# Nanobody variants against a cytokinin riboside 5'-monophosphate phosphoribohydrolase

Target, cytokinin riboside 5'-monophosphate phosphoribohydrolase from Veillonellaceae: MTQPKTITVYCGSRPGKRKEYAQFAAEFGSRLGREGYAMLFGGGRLGLMGVTADAALAAGATVTGIIPEVFVDKEQAHTGVSHLEVVKDMNVRKKKLIQLGDAFVILPGGFGTLEEFADTADWIHIYQQSNRPVIVANICGLYDPLKTLIRTYMEEGFMDRDEWSNLHFCTTSDQIFSILRESLTDGDVK

Starting nanobody, numbered sequentially along the chain: QVQLQESGGGLVQAGGSLRLSCAASGTTSDIWGAGWYRQAPGKEREFVATIYLEDITLYADSVKGRFTISRDNAKNTVYLQMNSLKPEDTAVYYCAVTFASDVSRSYWGQGTQVTVSS

Predicted structure:
Amino acid sequence: MTQPKTITVYCGSRPGKRKEYAQFAAEFGSRLGREGYAMLFGGGRLGLMGVTADAALAAGATVTGIIPEVFVDKEQAHTGVSHLEVVKDMNVRKKKLIQLGDAFVILPGGFGTLEEFADTADWIHIYQQSNRPVIVANICGLYDPLKTLIRTYMEEGFMDRDEWSNLHFCTTSDQIFSILRESLTDGDVK
Amino acid sequence: QVQLQESGGGLVQAGGSLRLSCAASGTTSDIWGAGWYRQAPGKEREFVATIYLEDITLYADSVKGRFTISRDNAKNTVYLQMNSLKPEDTAVYYCAVTFASDVSRSYWGQGTQVTVSS
């Protein structure tokens, strides 16, 4: 058996207003485990972070959290995950979340989730790692403004569409897992 | 002001049943999410079961089919029905609750001991 591919998941520490956000997080986490992936995330138990992690654990996934010391109380560290690594600061956390993920899925969230998306997408672009997909789960149209902004960047010449083929906007778990299967070779279940 | 009171733990023979309760006081808010976690001596705390909203129930593989999480909103109480208990279920069981009125905060109970003898 090969080691499972690791999916870094970014999502809100709040659940958001629509119950569809938590429902999707649970569906996504459950499917992540059923499809044989490992989960890597920010290590918190609140909001969608907790829902996704619990669903992945319930489906048999290895779940690893990486949380800075300063956020343990604020994010209510998820001590029930498979592995919880407490790190010195946010810079170490961000670096590990990017470096250890084979792919990245952005679930609903707020400004912190947006920062994580931007940092990851830019890192992968700068270091020419386009074989690592970055997938935005645009649930209930939450990320429609972001999709529009990125389109504007391409139209105005600040992004070249051909250089960003690893960036995806999806509205269903089927779309997300289709991309993961197609993009993650060697070690995938076949 | 919010307090969680766990009850229902104790000593039981293997194959027996226990029902844990986690009653919230000091709030009128509905429960948004709740869960049970356990910690055996010398081990890290582990996920057992959680319930989110009305219908998202999630269970650790080791307890599926034997444990059932539920809630009673009228009593602001979360339950864990534990059937077919095994010695490896021996642990301190903690409840955690997040209320709809403040979803950025979670509350923990003090824990209740469950001991399963062979």

All structures and binding effects described here were predicted by computation, and none was measured.

Variant 1. Ala96Gly + Arg105Ile changed two CDR3 residues of the starting binder, which had only grazed target Arg45 and Leu46, respectively. Computed binding went down sharply. Gly96 made no lasting contact, Ile105 remained at the fringe of Leu46, and binder Tyr37 stopped packing on target Arg45. Glycine may have loosened the base of the loop, though either swap could have been responsible.

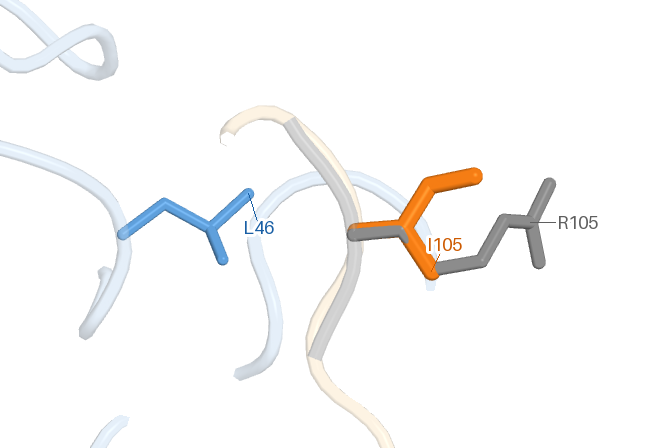
Arg105Ile beside target Leu46, with the old side chain in gray, the new one in orange and target residues in blue. The close-ups each come from a single predicted structure, whose polar contacts are dashed; the text counts only contacts that most of the models share.

Variant 2. Tyr52Arg + Ala96Leu replaced a CDR2 tyrosine that had packed on target Val51 and Asp54 and hydrogen-bonded to the latter, along with the alanine near target Arg45. The variant was predicted to bind far more weakly, and no reliable docked arrangement emerged. Arginine could in principle pair with an aspartate, but it may have been a poor substitute for a flat ring against valine. Crowding by Leu96 was also possible.

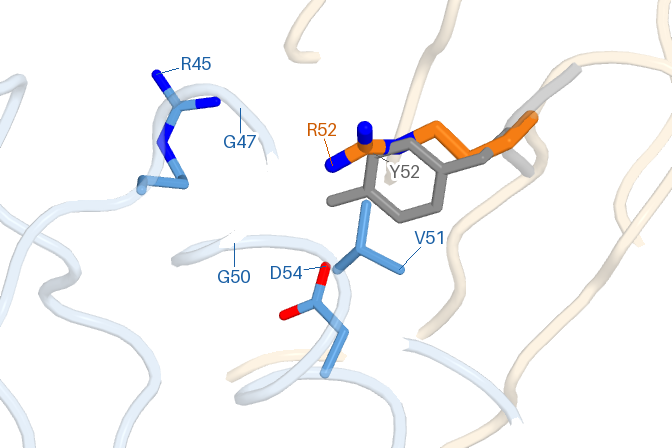
Tyr52Arg overlaid on the earlier design's pose, with target Arg45, Gly47, Gly50, Val51 and Asp54.

Variant 3. Ala96Trp + Ser104Phe put aromatic rings at two lightly engaged positions, the first near target Arg45 and the second near target Arg14 and Leu46. A large drop in computed binding followed. Both rings packed on those neighbors, but binder Phe47 lost its packing on target Asp54 and Leu57. The added bulk in CDR3 may have pried the framework away from the target helix.

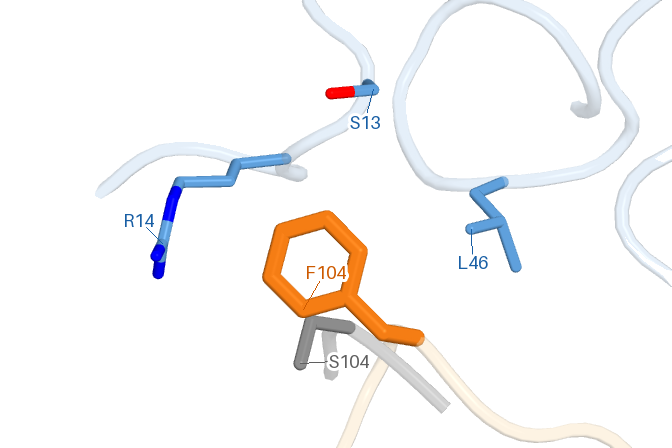
Ser104Phe with target Ser13, Arg14 and Leu46.

Variant 4. Ser104Asp + Ser106Ala replaced two serines: Ser104 had brushed target Arg14 and Leu46, and Ser106 had hydrogen-bonded to target Arg45. Computed binding stayed about level, and the starting design remained the current lead. Asp104 formed a salt bridge with Arg14, and Ala106 packed on Arg45, while binder Tyr37 lost its packing there. The new charge pair may have roughly offset the lost contacts.

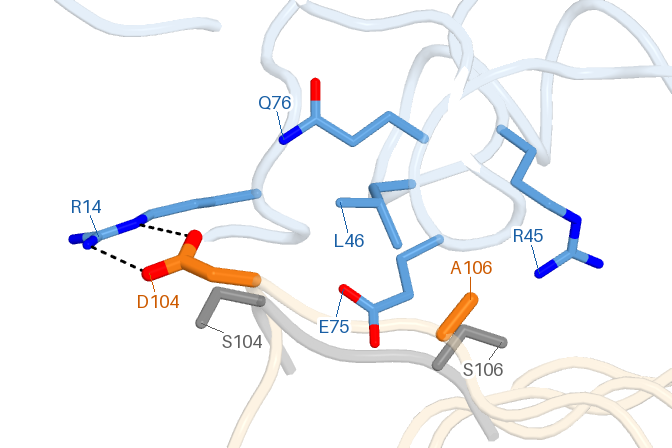
Ser106Ala and Ser104Asp with target Arg14, Arg45, Leu46, Glu75 and Gln76.

Variant 5. Tyr52Ala + Asp55Gly trimmed CDR2, removing the ring that lay on target Val51 and Asp54 and an aspartate in faint contact with target Gln23. Computed binding went down steeply, and the complex could not be modelled with confidence. Alanine could supply neither the tyrosine's surface nor its hydrogen bond, which seemed the likelier cause, although glycine may also have made the loop more flexible.

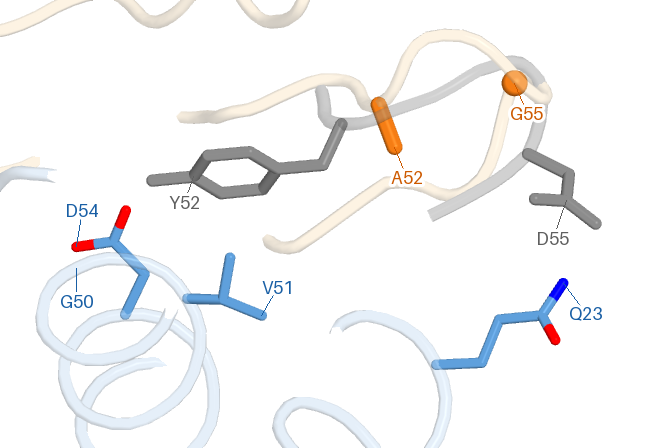
Tyr52Ala and Asp55Gly superimposed on the earlier design's pose, with target Gln23, Gly50, Val51 and Asp54.

Variant 6. Leu53Gly + Ser106Gly removed a leucine that had rested on target Lys19 and the serine hydrogen-bonded to target Arg45. This design was predicted to bind more tightly and became the current lead. Gly53 had no persistent partner, and Gly106 only skimmed target Arg45 and Leu46. Elsewhere, binder Tyr37 traded its packing on Arg45 for a hydrogen bond to target Asp54, and binder Asp55 gained one to target Gln23. Extra room or backbone freedom may have let the nanobody settle differently, but the two glycines' contributions could not be separated.

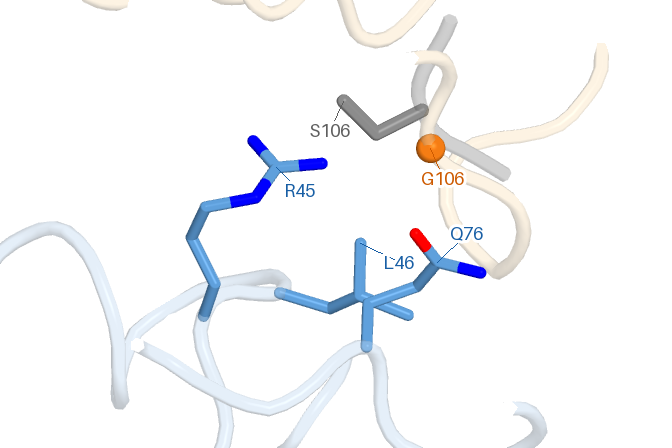
Ser106Gly with target Arg45, Leu46 and Gln76.

Variant 7. Thr50Tyr + Ala96Asp was made on the new lead, in which Thr50 both packed on and hydrogen-bonded to target Asp54, and Ala96 lay at the edge of target Arg45. Computed binding went down by a wide margin. Asp96 made a salt bridge with Arg45, and binder Tyr52 gained a hydrogen bond to the backbone of target Gly50, but Tyr50 hardly engaged Asp54. The longer side chain probably misplaced the hydroxyl, and stripping water from Asp96 may have cost more than its salt bridge returned.

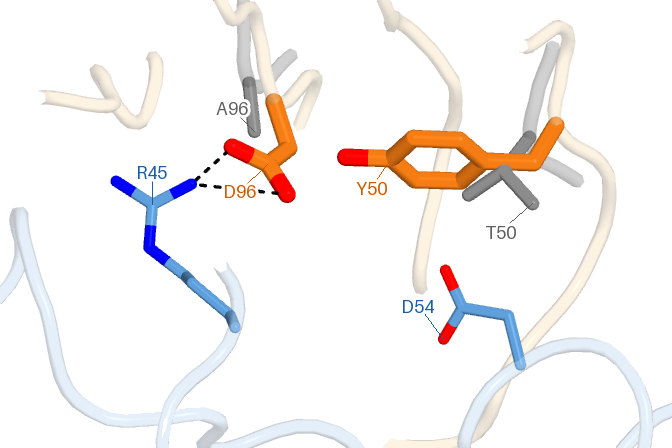
Thr50Tyr and Ala96Asp with target Arg45 and Asp54.

Variant 8. Trp32Met + Tyr107Glu exchanged the CDR1 tryptophan that had packed on target Pro15 and a CDR3 tyrosine in slight contact with target Arg45. The prediction was for much weaker binding, with no dependable placement on the target. Proline stacks well against aromatic rings, so flexible methionine may have been an inadequate replacement. An effect of Glu107 on the shape of CDR3 could not be excluded.

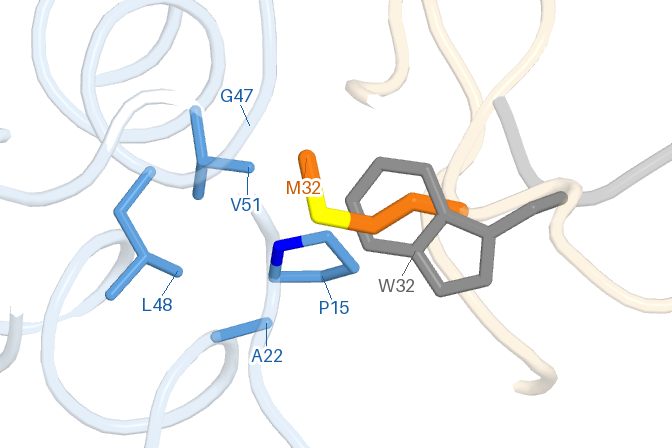
Trp32Met with target Pro15, Ala22, Gly47, Leu48 and Val51.

Variant 9. Ala96Leu + Arg105Tyr + Gly106Arg altered three CDR3 residues that had made only glancing contacts: Ala96 with target Arg45, Arg105 with target Leu46, and Gly106 with both. Computed binding went down heavily, and the binding geometry was left uncertain. Leu96 and Arg106 plausibly crowded the same target loop, and Arg106 would also have brought a positive charge toward target Arg45.

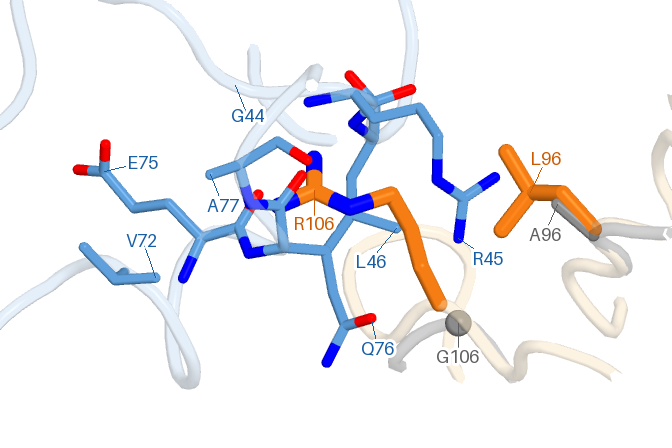
Gly106Arg and Ala96Leu laid over the earlier design's pose, with target Gly44, Arg45, Leu46, Val72, Glu75, Gln76 and Ala77.

Variant 10. Leu58Phe + Gly106Ile enlarged a leucine that had packed on target Asp54 and Ala55, and the glycine beside target Arg45 and Leu46. The variant was predicted to bind much more weakly than the current lead. Phe58 extended its packing to target Ala58, and Ile106 packed on target Arg45, Leu46 and Gln76. However, binder Tyr37 left target Asp54 and Gly80 for target Arg45, and the binder's own Arg45 came off target Thr79. The larger side chains seemed to have gained local contact by displacing the framework.

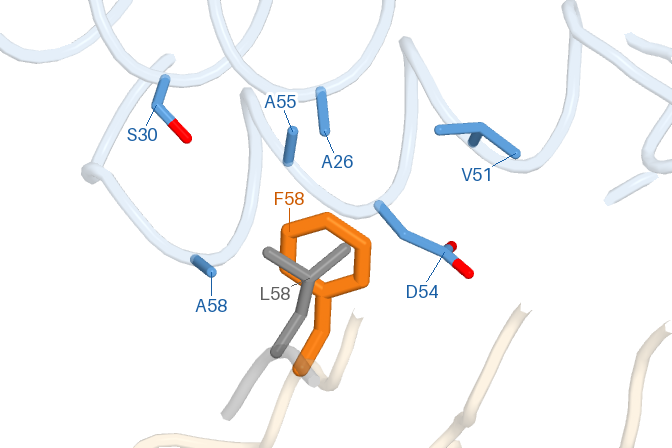
Leu58Phe with target Ala26, Ser30, Val51, Asp54, Ala55 and Ala58.

Variant 11. Asp55Val + Ser104Asp + Gly106Asp removed the aspartate hydrogen-bonded to target Gln23 and added acids at two positions loosely touching the target, 104 at Arg14 and Leu46, and 106 at Arg45 and Leu46. Computed binding went down substantially. Asp104 paired with Arg14, and Asp106 paired with Arg45 while packing on Leu46. Val55 could not keep the hydrogen bond, and binder Tyr37 again moved from target Asp54 to target Arg45. Since Asp104 had been tolerated in variant 4, the other two swaps were the likelier causes.

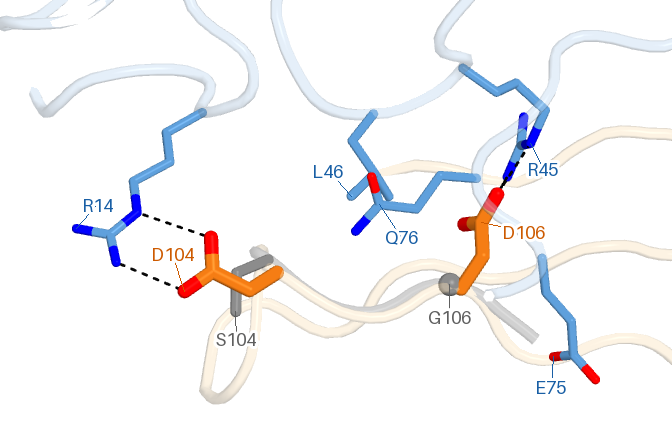
Gly106Asp and Ser104Asp with target Arg14, Arg45, Leu46, Glu75 and Gln76.

Variant 12. Tyr52Thr + Asp55Arg + Leu58Asn reworked CDR2. Tyr52 had covered target Gly50, Val51 and Asp54, with a hydrogen bond to the last; Asp55 had bonded to target Gln23; and Leu58 had lain on target Asp54 and Ala55. Far weaker binding was predicted, and no convincing complex was obtained. Smaller, polar residues at 52 and 58 probably left the helix poorly covered. As in variants 2 and 5, loss of Tyr52 coincided with an uncertain structure, though it was never tested alone.

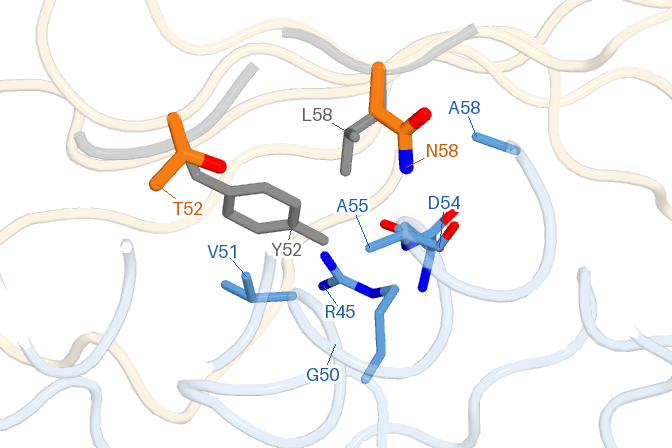
Tyr52Thr and Leu58Asn placed on the earlier design's pose, with target Arg45, Gly50, Val51, Asp54, Ala55 and Ala58.

Variant 13. Ile56Met + Ser104Gly + Gly106Leu changed an isoleucine that had sat against target Ala22, Gln23 and Ala26, plus the two small residues bordering target Arg14, Arg45 and Leu46. Computed binding went down markedly, without a trustworthy model of the interface. Methionine may have fitted the shallow alanine patch less well than isoleucine did. Leu106 was also suspect, because every residue larger than serine tried there had accompanied a large predicted loss.

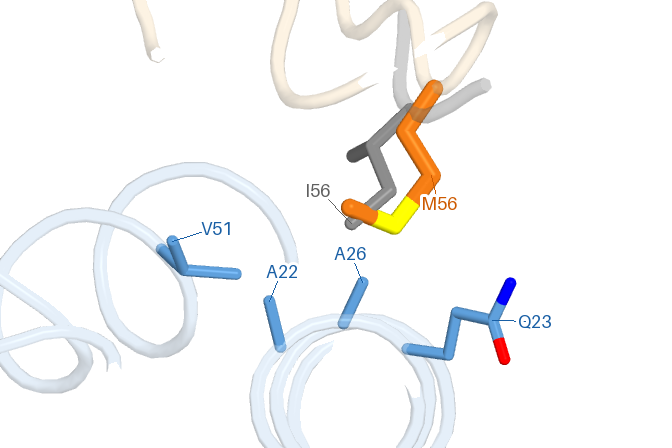
Ile56Met with target Ala22, Gln23, Ala26 and Val51.

Variant 14. Thr98Gln + Val103Leu + Ser104Asp acted on CDR3. Thr98 had only brushed target Arg45 and Leu46, Val103 had packed on target Arg14 and Pro15, and Ser104 had grazed Arg14 and Leu46. Computed binding went up, and all three swaps were carried forward as the current lead. Gln98 packed on Leu46 and hydrogen-bonded to the backbone of target Gly47. Leu103 retained the Pro15 contact, while Asp104 formed a salt bridge with Arg14. Glutamine's longer reach may have helped anchor the loop, but no swap was isolated, and Asp104 had previously appeared without any net gain.

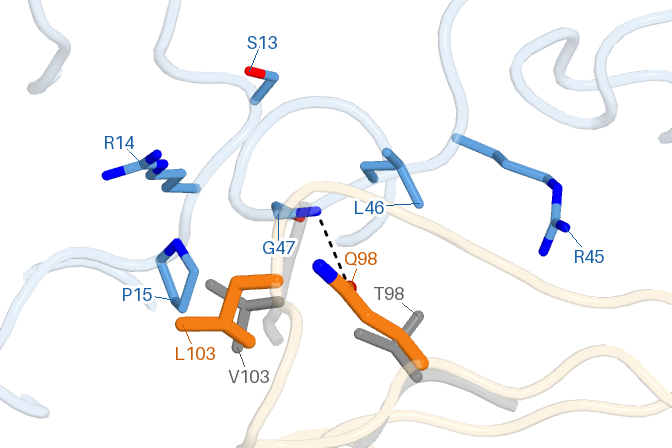
Val103Leu and Thr98Gln with target Ser13, Arg14, Pro15, Arg45, Leu46 and Gly47.

Variant 15. Ala96Ile + Arg105Tyr + Gly106Ala was built on that lead, where Ala96 now packed on target Arg45, Arg105 skimmed target Leu46, and Gly106 lightly touched both of these and target Glu75. It was predicted to bind more weakly. Ile96 still packed on Arg45, Tyr105 packed on and hydrogen-bonded to Glu75, and Ala106 remained marginal. Binder Tyr37 and Tyr52 gained hydrogen bonds to target His78 and Arg45, respectively. However, binder Thr50, Tyr52 and Gln98 lost their respective packing on target Asp54, Gly50 and Leu46, suggesting a shift that cost more in fit than the new bonds repaid.

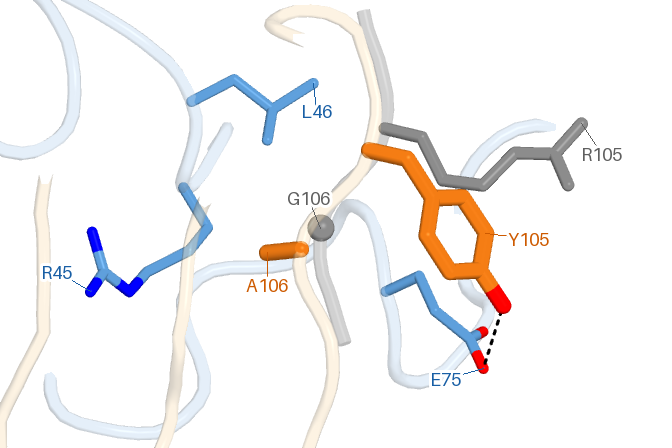
Gly106Ala and Arg105Tyr with target Arg45, Leu46 and Glu75.

The best design overall was variant 14, carrying Leu53Gly + Thr98Gln + Val103Leu + Ser104Asp + Ser106Gly. It was predicted to bind far more tightly than the starting nanobody, with a confidently modelled interface.

Final sequence: QVQLQESGGGLVQAGGSLRLSCAASGTTSDIWGAGWYRQAPGKEREFVATIYGEDITLYADSVKGRFTISRDNAKNTVYLQMNSLKPEDTAVYYCAVQFASDLDRGYWGQGTQVTVSS

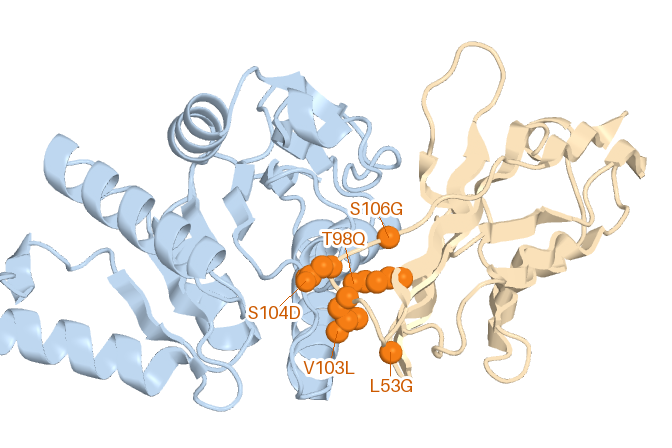
The final complex, with the target in pale blue, the binder in pale orange and side chains that differ from the start as orange spheres.

The predictions favored a binder that closely covered the target helix around Asp54. Binder Tyr37, Thr50 and Tyr52 all hydrogen-bonded to that aspartate, while Phe47, Leu58 and the Tyr52 ring supplied nonpolar packing along the helix. On the neighboring helix, binder Ile56 covered target Ala22 and Ala26, Asp55 bonded to target Gln23, and Glu54 paired with target Lys19. The framework also reached the target loops, with binder Arg45 on Thr79 and Trp108 on target Arg45 and Glu75.

In CDR1 and CDR3, the models favored an aromatic residue at 32 and an aliphatic one at 103 against target Pro15, glutamine at 98 reaching the target Gly47 backbone, and an acid at 104 facing target Arg14. They also favored alanine at 96 and glycine at 53 and 106. These preferences were inferred from combined swaps. The changes to avoid appeared to be removing the rings at 32 or 52, enlarging 50 or 58, and placing bulk or charge at 96 or 106, where new contacts with target Arg45 repeatedly came with weaker predicted binding.